The target was a carrier domain-containing protein from Actinomycetes, possibly just one domain of it.

Target sequence: MTPTQARRAEVNDAVKRIVALESRLSLAPHEIPDAEPLNGDLLKVNSLGFLGMLVRLEDELDVTLPDDLFTGRTFHTVADLTGVVLLAVGEQS

Starting minibinder sequence: LKEIIEELEEIYDKLFMANVLMGMAYIRGGGKDKELLSIINKGLSIEAKLYDLIQALKREYARMNS

Predicted structure:
């Protein structure tokens, strides 16, 4: 596993763990599909929940998620959030 | 009715992100701007009502096609 692939896996695991925590689900991170809608019937993440997840991710991963990563974007799925976090991590490495 | 639902979902997505961005500004500004917090709370209320509206329309659309 390359360092970049290890970093991606670390970010994906952190995103799923924090999503499960914010949604108050009893699911393990691996039980959340990458394609699972964030604001759908299962996860039901509203904007306050999304903000809370961003704050937790910034703290856990020691990154800053600039506002311009989110402007003009739509975040439908867990994978979409992972992708944006990976962009921020890659730019601040 | 499907097109109406799609239009409202686009509005929901934009409101959602506006609320996130206002919340980020509030936190990064030190979390002391009571006027901004009041505006954010109004935004969250509108978001919840819009979500409920969209779900009601989806249920009606599903019923119309059963």
């Amino acid at each position: 596993m390359t360092p970049t692939q290890a970093r991606r896996a670390e970010v994906n695991d952190a995103v799923k763990r924090i999503v499960a925590l914010e949604s108050r689900l009893s699911l393990a991170p691996h039980e959340i599909p990458d394609a699972e809608p964030l604001n759908g019937d299962l996860l039901k993440v509203n904007s306050l929940g999304f903000l809370g997840m961003l704050v937790r991710l910034e703290d856990e991963l020691d990154v800053t998620l600039p506002d311009d990563l989110f402007t003009g974007r739509t975040f439908h799925t867990v994978a979409d959030l992972t992708g944006v976090v990976l962009l921020a991590v890659g730019e601040q490495s | 009715l499907k097109e109406i639902i799609e239009e409202l979902e686009e509005i929901y997505d934009k409101l959602f992100m506006a609320n996130v961005l206002m919340g980020m500004a509030y936190i990064r500004g030190g979390g002391k701007d009571k006027e901004l917090l009041s505006i954010i709370n109004k935004g969250l209320s509108i978001e919840a009502k819009l979500y409920d509206l969209i779900q009601a329309l989806k249920r009606e659309y599903a019923r119309m096609n059963s």

All structures and outcomes here were computed, and none was measured in an experiment.

Once E47A was made in the first round, the predicted interaction was severely undermined relative to the baseline (the best design so far, here the starting one). Glu47, on the binder's second helix, had rested against target Ser47 and hydrogen-bonded to both its side chain and its backbone. Alanine's methyl group can make neither bond, which probably explains why the binder could no longer be placed reliably.

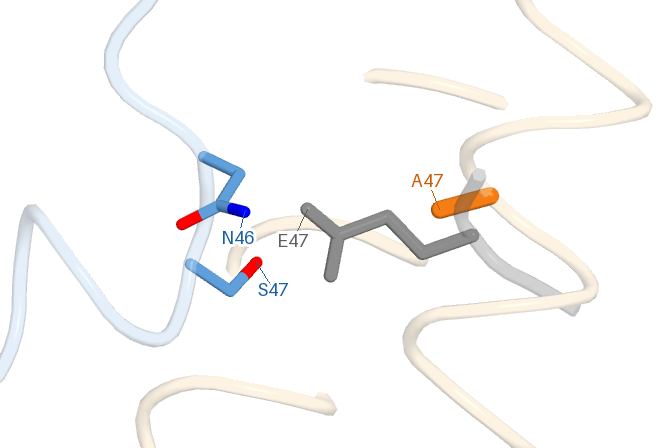
E47A beside target Asn46 and Ser47, with the old side chain gray, the new one orange and target residues blue. Throughout, dashed lines are the polar contacts of just the one model drawn; the description keeps to bonds found in a majority of the models.

With Y12L+N19L+L21H on the binder, predicted binding fell far below the baseline. Along the first helix, Tyr12 had grazed target Asn39, Asn19 had grazed target Ser47, and Leu21 had lain against target Asp67. Losing the firmer Leu21 contact may have mattered, but the changes came together and left no dependable model to inspect.

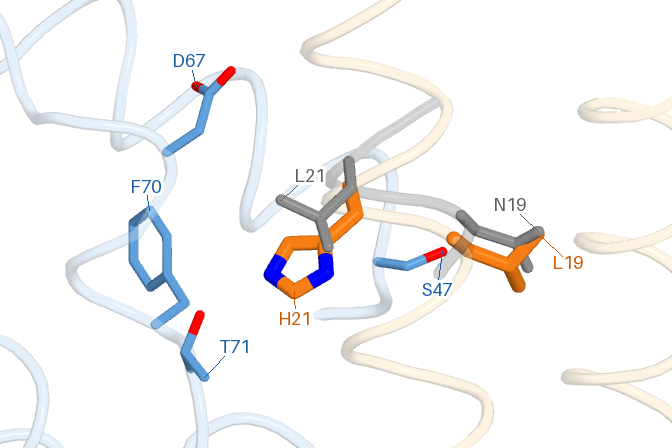
L21H and N19L with target Ser47, Asp67, Phe70 and Thr71.

Carrying L44F, the modelled complex appeared about as stable as the baseline. On the second helix, Leu44 had only brushed target Ser47 and Leu48. The larger phenylalanine settled against both, yet the added contact brought no clear benefit, and the change was not kept.

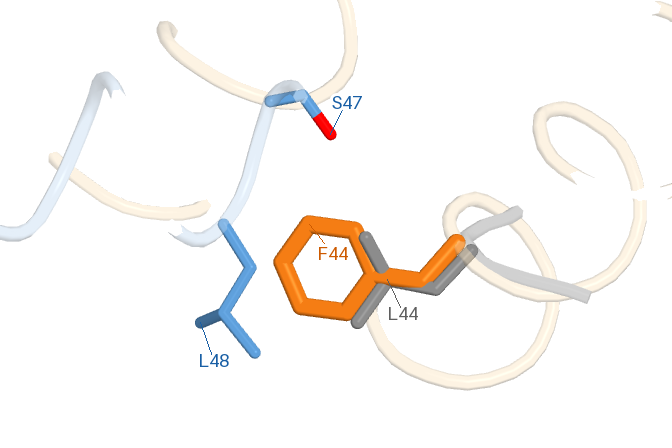
L44F with target Ser47 and Leu48.

Once F16Y+V20I+E47Y was introduced, the predicted interaction was greatly weakened. Binder Phe16 and Val20 had both pressed against target Ser47 and Phe50, with Phe16 also meeting Asn46. Enlarging them may have crowded that patch, although losing the binder's Glu47 carboxylate could have been enough, as the alanine variant suggested. The variant's position on the target was uncertain.

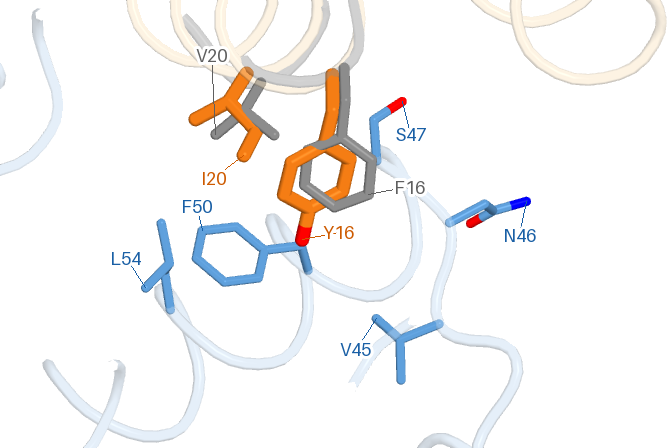
F16Y and V20I, laid onto the earlier design's pose, with target Val45, Asn46, Ser47, Phe50 and Leu54.

F16L+M17L+M24F on the binder sent predicted binding sharply down, again without a trustworthy placement. Besides Phe16, this round replaced Met17, which had lain against target Phe70 and Phe75, and Met24, which had met target Leu51 and Phe70. All the replacements were hydrophobic, so shape presumably mattered on this surface, though no single change could be blamed.

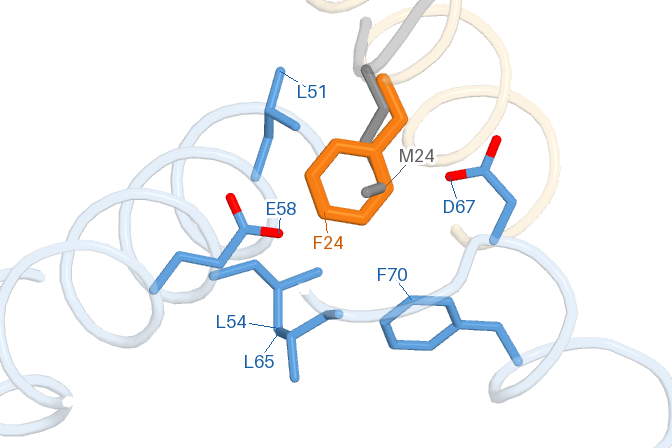
M24F with target Leu51, Leu54, Glu58, Leu65, Asp67 and Phe70.

Carrying M24R, the modelled complex appeared more stable, and this design became the baseline. On the first helix, Arg24 gave up methionine's contact with target Phe70 but kept the one with Leu51, while forming salt bridges to Glu58 and Asp67 and a hydrogen bond to the Leu65 backbone. Arginine's long aliphatic stem and charged tip seemed well suited to this border between hydrophobic and acidic surface. It took over the Glu58 and Leu65 interactions from binder Arg28, and elsewhere binder Tyr12 gained a hydrogen bond to target Asn39.

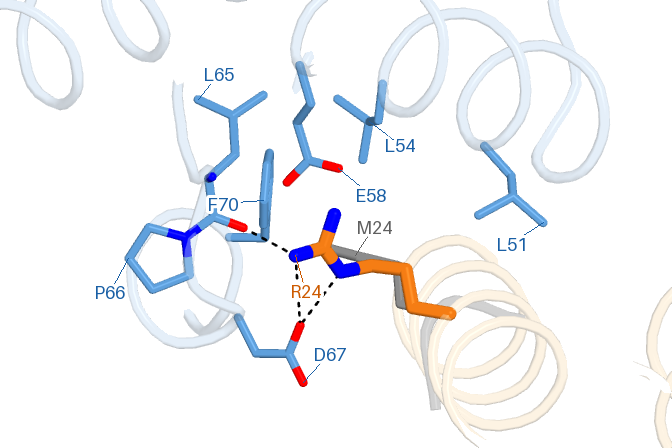
M24R with target Leu51, Leu54, Glu58, Leu65, Pro66, Asp67 and Phe70.

Once Y51L was made, the predicted interaction was preserved at about the baseline level. Tyr51, on the binder's second helix, had only skimmed target Asn39, and the shorter leucine made no lasting contact. Little seemed to depend on that touch, and tyrosine stayed.

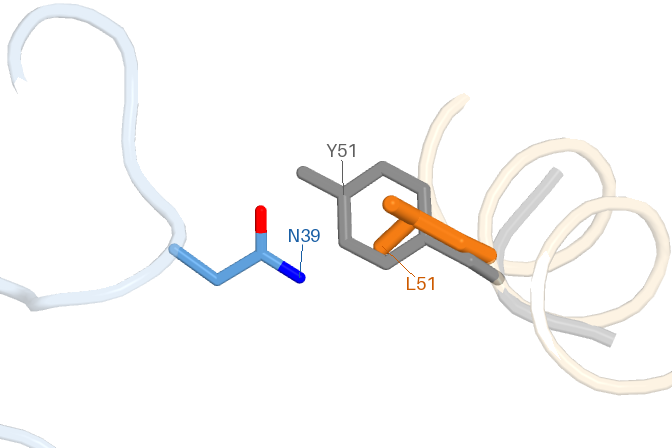
Y51L with target Asn39.

With E47V on the binder, predicted binding dropped steeply, and no reliable arrangement emerged. Valine offers more hydrophobic bulk than alanine but is equally unable to replace glutamate's hydrogen bonds to target Ser47. This strengthened the inference that those bonds anchored the binder.

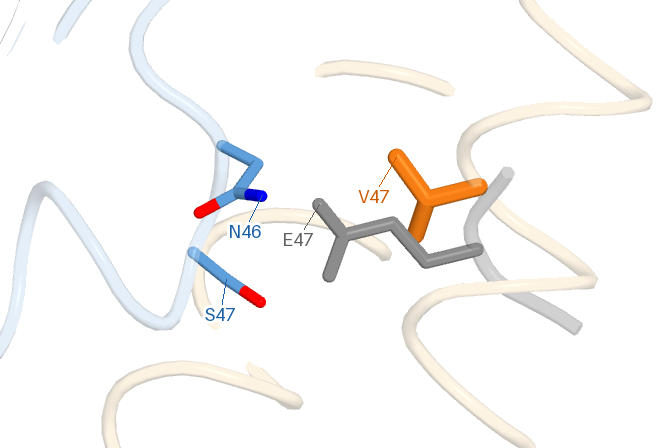
E47V with target Asn46 and Ser47.

Carrying D13Q+L44R+Q55R, the modelled complex appeared more stable than the baseline, and all three changes were carried forward. On the first helix, Asp13 had met only target Thr74, whereas the longer, neutral glutamine also reached His76 and hydrogen-bonded to the Phe75 backbone. On the second, Arg44 leaned on target Leu48, which leucine had only brushed, while position 55 made no steady contact before or after. Reaching further along the target's loop plausibly helped, but no change was tested alone.

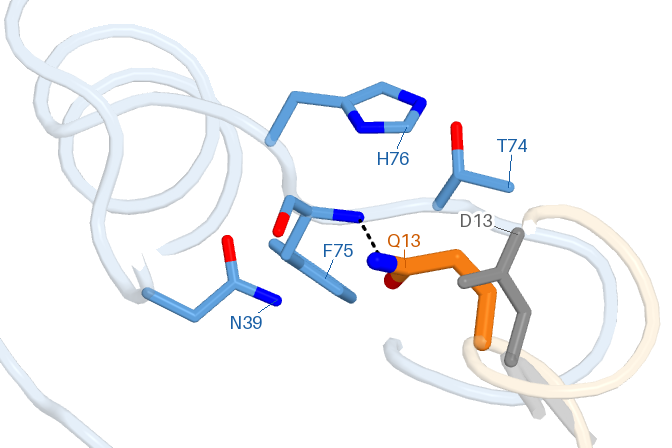
D13Q with target Asn39, Thr74, Phe75 and His76.

Once I27M was made, the predicted interaction was essentially unchanged. Ile27, on the binder's first helix, had rested on target Leu51. The longer methionine kept that contact and extended to Val55, but without an evident gain, so isoleucine remained.

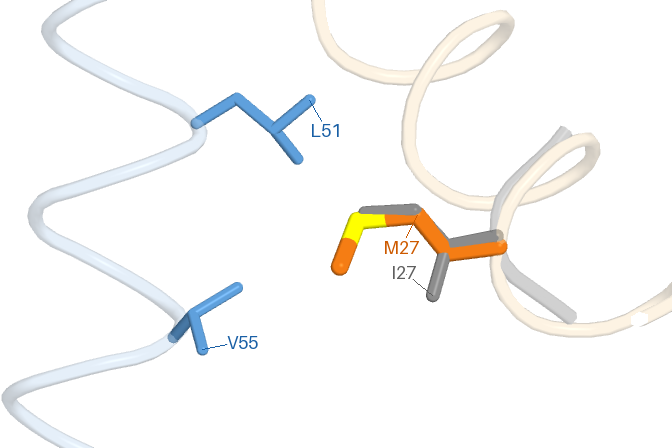
I27M with target Leu51 and Val55.

F16M+R24F+E47T on the binder left predicted binding far below the baseline, with no credible placement. The binder lost its aromatic ring against target Phe50, its salt bridges from Arg24 to target Glu58 and Asp67, and its carboxylate at target Ser47. Threonine can hydrogen-bond but is much shorter than glutamate. Any of these losses might have contributed.

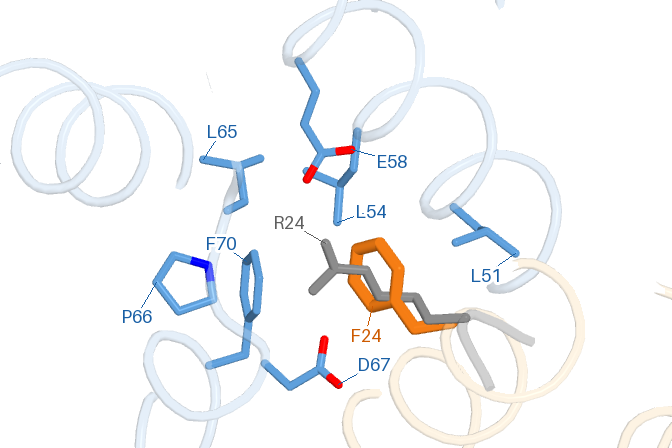
R24F with target Leu51, Leu54, Glu58, Leu65, Pro66, Asp67 and Phe70.

Carrying V20L, the modelled complex appeared less stable than the baseline and was set aside. Binder Val20 had sat against target Ser47 and Phe50, whereas leucine left Ser47 and met Phe50, Leu51 and Leu54. Meanwhile binder Gln13 lost target His76, and binder Met17 lost a contact it had by then made with target Phe50. The larger side chain may have nudged the first helix out of its fit.

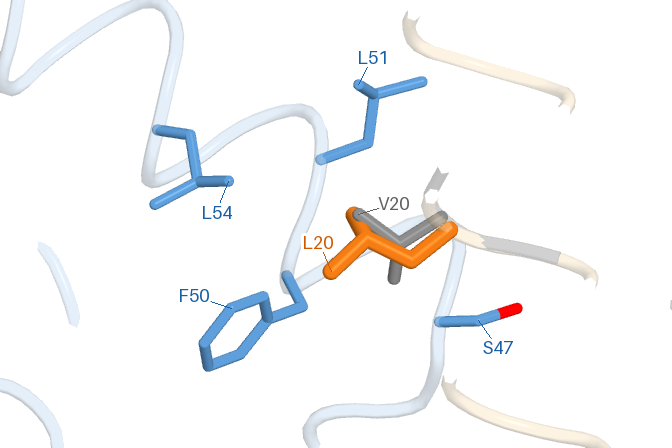
V20L with target Ser47, Phe50, Leu51 and Leu54.

Once Q13D+L21R+S66N was introduced, the predicted interaction was badly undermined. Back as aspartate, binder residue 13 kept target Thr74 but lost His76 and the hydrogen bond to the Phe75 backbone. Binder Arg21 abandoned leucine's contact with target Asp67 and only grazed Thr71, forming no salt bridge despite its charge. The binder's terminal residue 66 had no steady contact either way, so the first two changes were the likelier causes.

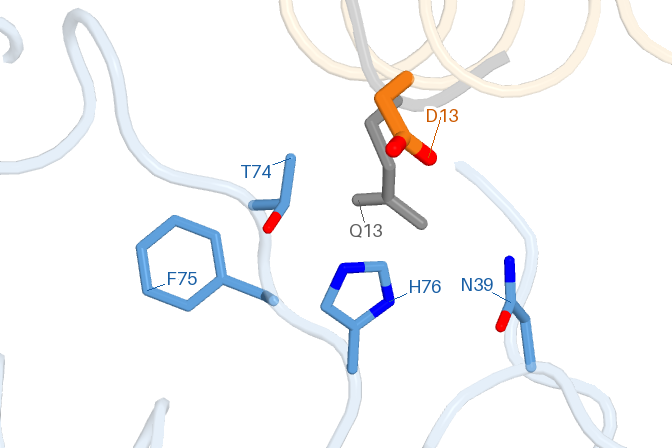
Q13D with target Asn39, Thr74, Phe75 and His76.

With L1M on the binder, predicted binding rose, and the variant became the baseline. Neither leucine nor methionine at this N-terminal position made steady contact with the target, so the contacts did not explain the gain.

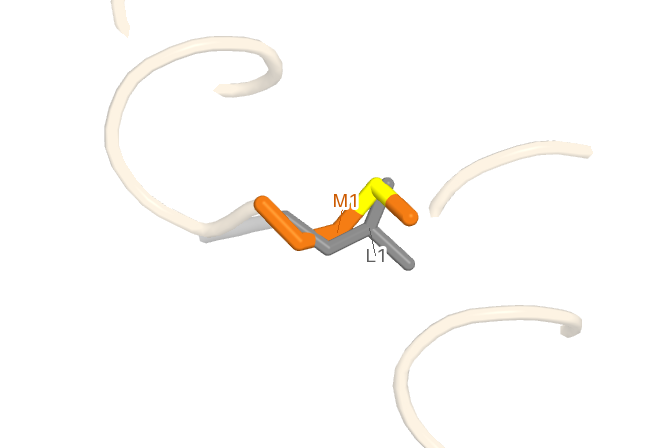
L1M, with no target residue close enough to be drawn.

Carrying I27M, now tried on the new baseline, the modelled complex appeared as stable as without it. Methionine again added target Val55 to the existing Leu51 contact, suggesting that extra hydrophobic reach here was tolerated but unrewarded. The change was not adopted.

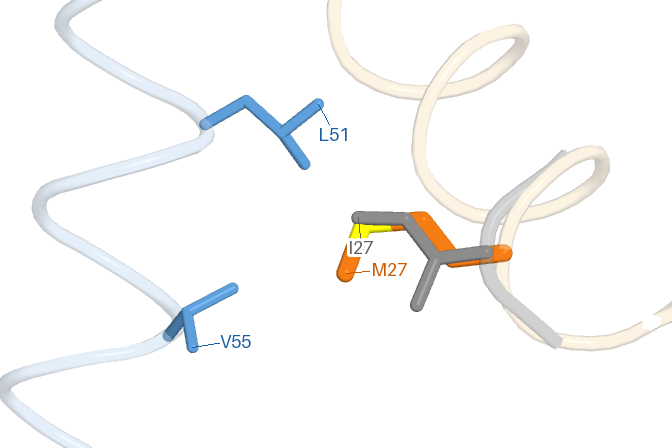
I27M with target Leu51 and Val55.

Once Y26W was made, the predicted interaction held at about the baseline level. Neither ring at this position on the binder's first helix engaged the target consistently, so tryptophan's larger surface apparently went unused. Tyrosine was retained.

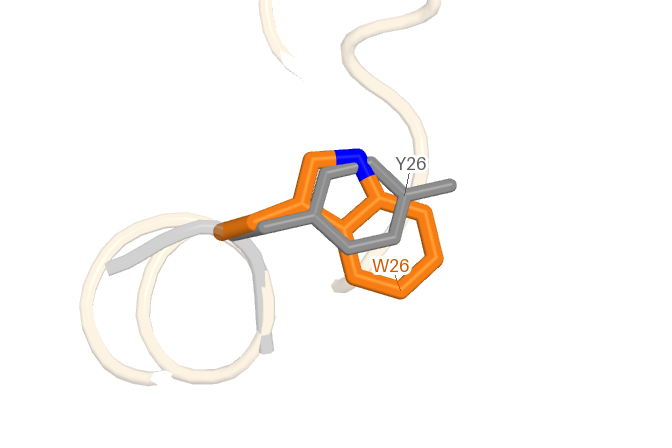
Y26W, with no target residue near enough to be shown.

Y12R on the binder left predicted binding roughly flat. Tyr12 had hydrogen-bonded to target Asn39, which arginine merely brushed, and binder Met17 also lost its contact with target Phe50. Neither interaction seemed essential, but the change offered no advantage and was dropped.

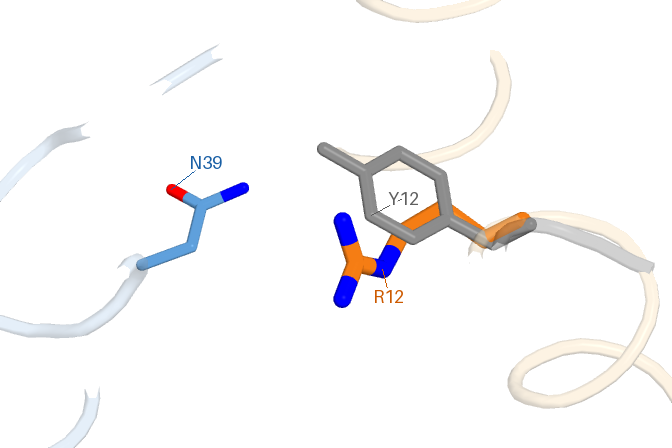
Y12R with target Asn39.

Carrying A48D, the modelled complex appeared about as stable as the baseline. Ala48, on the binder's second helix, had made no steady contact. Aspartate lightly touched target Asn46, and binder Arg55 gained a salt bridge to target Asp41. Exposed salt bridges compete with water, which may be why this brought no clear gain, and alanine stayed.

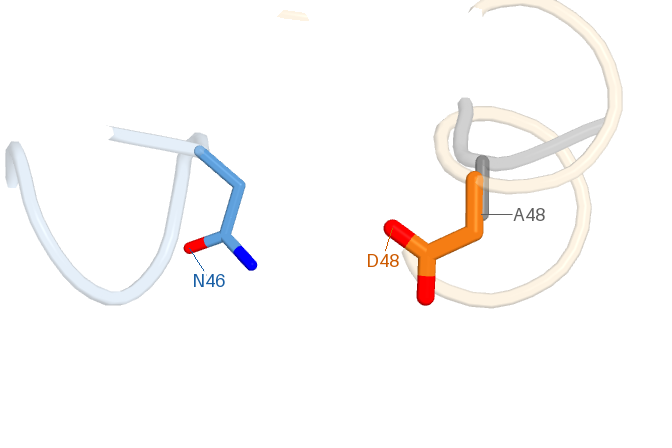
A48D with target Asn46.

The best design overall carried L1M+D13Q+M24R+L44R+Q55R. It was predicted to bind far better than the starting design, with a confidently modelled interface. In that model, binder Tyr51 rested on target Asn39 and hydrogen-bonded to its backbone, while binder Gln13 still met target Thr74 and His76 but showed no hydrogen bond to Phe75.

Final sequence: MKEIIEELEEIYQKLFMANVLMGRAYIRGGGKDKELLSIINKGRSIEAKLYDLIRALKREYARMNS

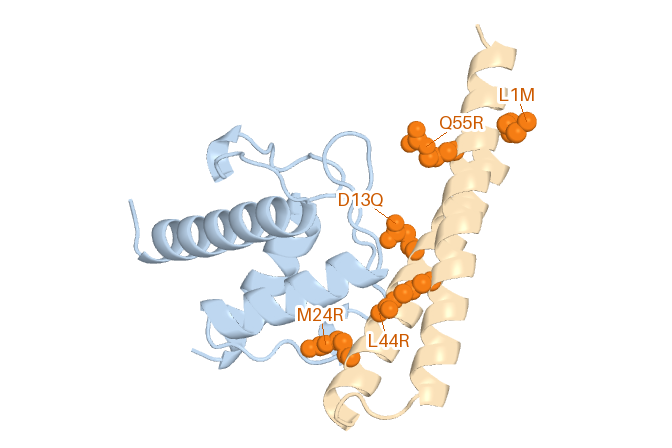
The whole final complex, with the target pale blue, the binder pale orange and side chains that differ from the start as orange spheres.

On this target, the predictions favored two polar anchors around a closely fitted hydrophobic center. One was glutamate at binder position 47, hydrogen-bonding to target Ser47. The other was arginine at position 24, lying along target Leu51 and reaching Glu58, Asp67 and the Leu65 backbone, with binder Arg28 also pairing with Asp67. In the center, they favored a compact valine at binder position 20 against target Ser47 and Phe50. Binder Phe16 and Met17, together covering target Phe50, Phe70 and Phe75, and binder Leu21 against target Asp67 also looked worth keeping, although they were only ever changed alongside other residues. The same caution applied to the apparent benefit of binder Gln13, beside target Thr74 and His76, and of binder Arg44, against target Leu48.

The predictions argued against replacing binder Glu47, enlarging Val20 to leucine, or reshaping several central side chains at once. Binder positions 12, 26, 27, 44, 48 and 51 tolerated the single changes tried, but extra bulk or contacts there did not by themselves improve predicted binding.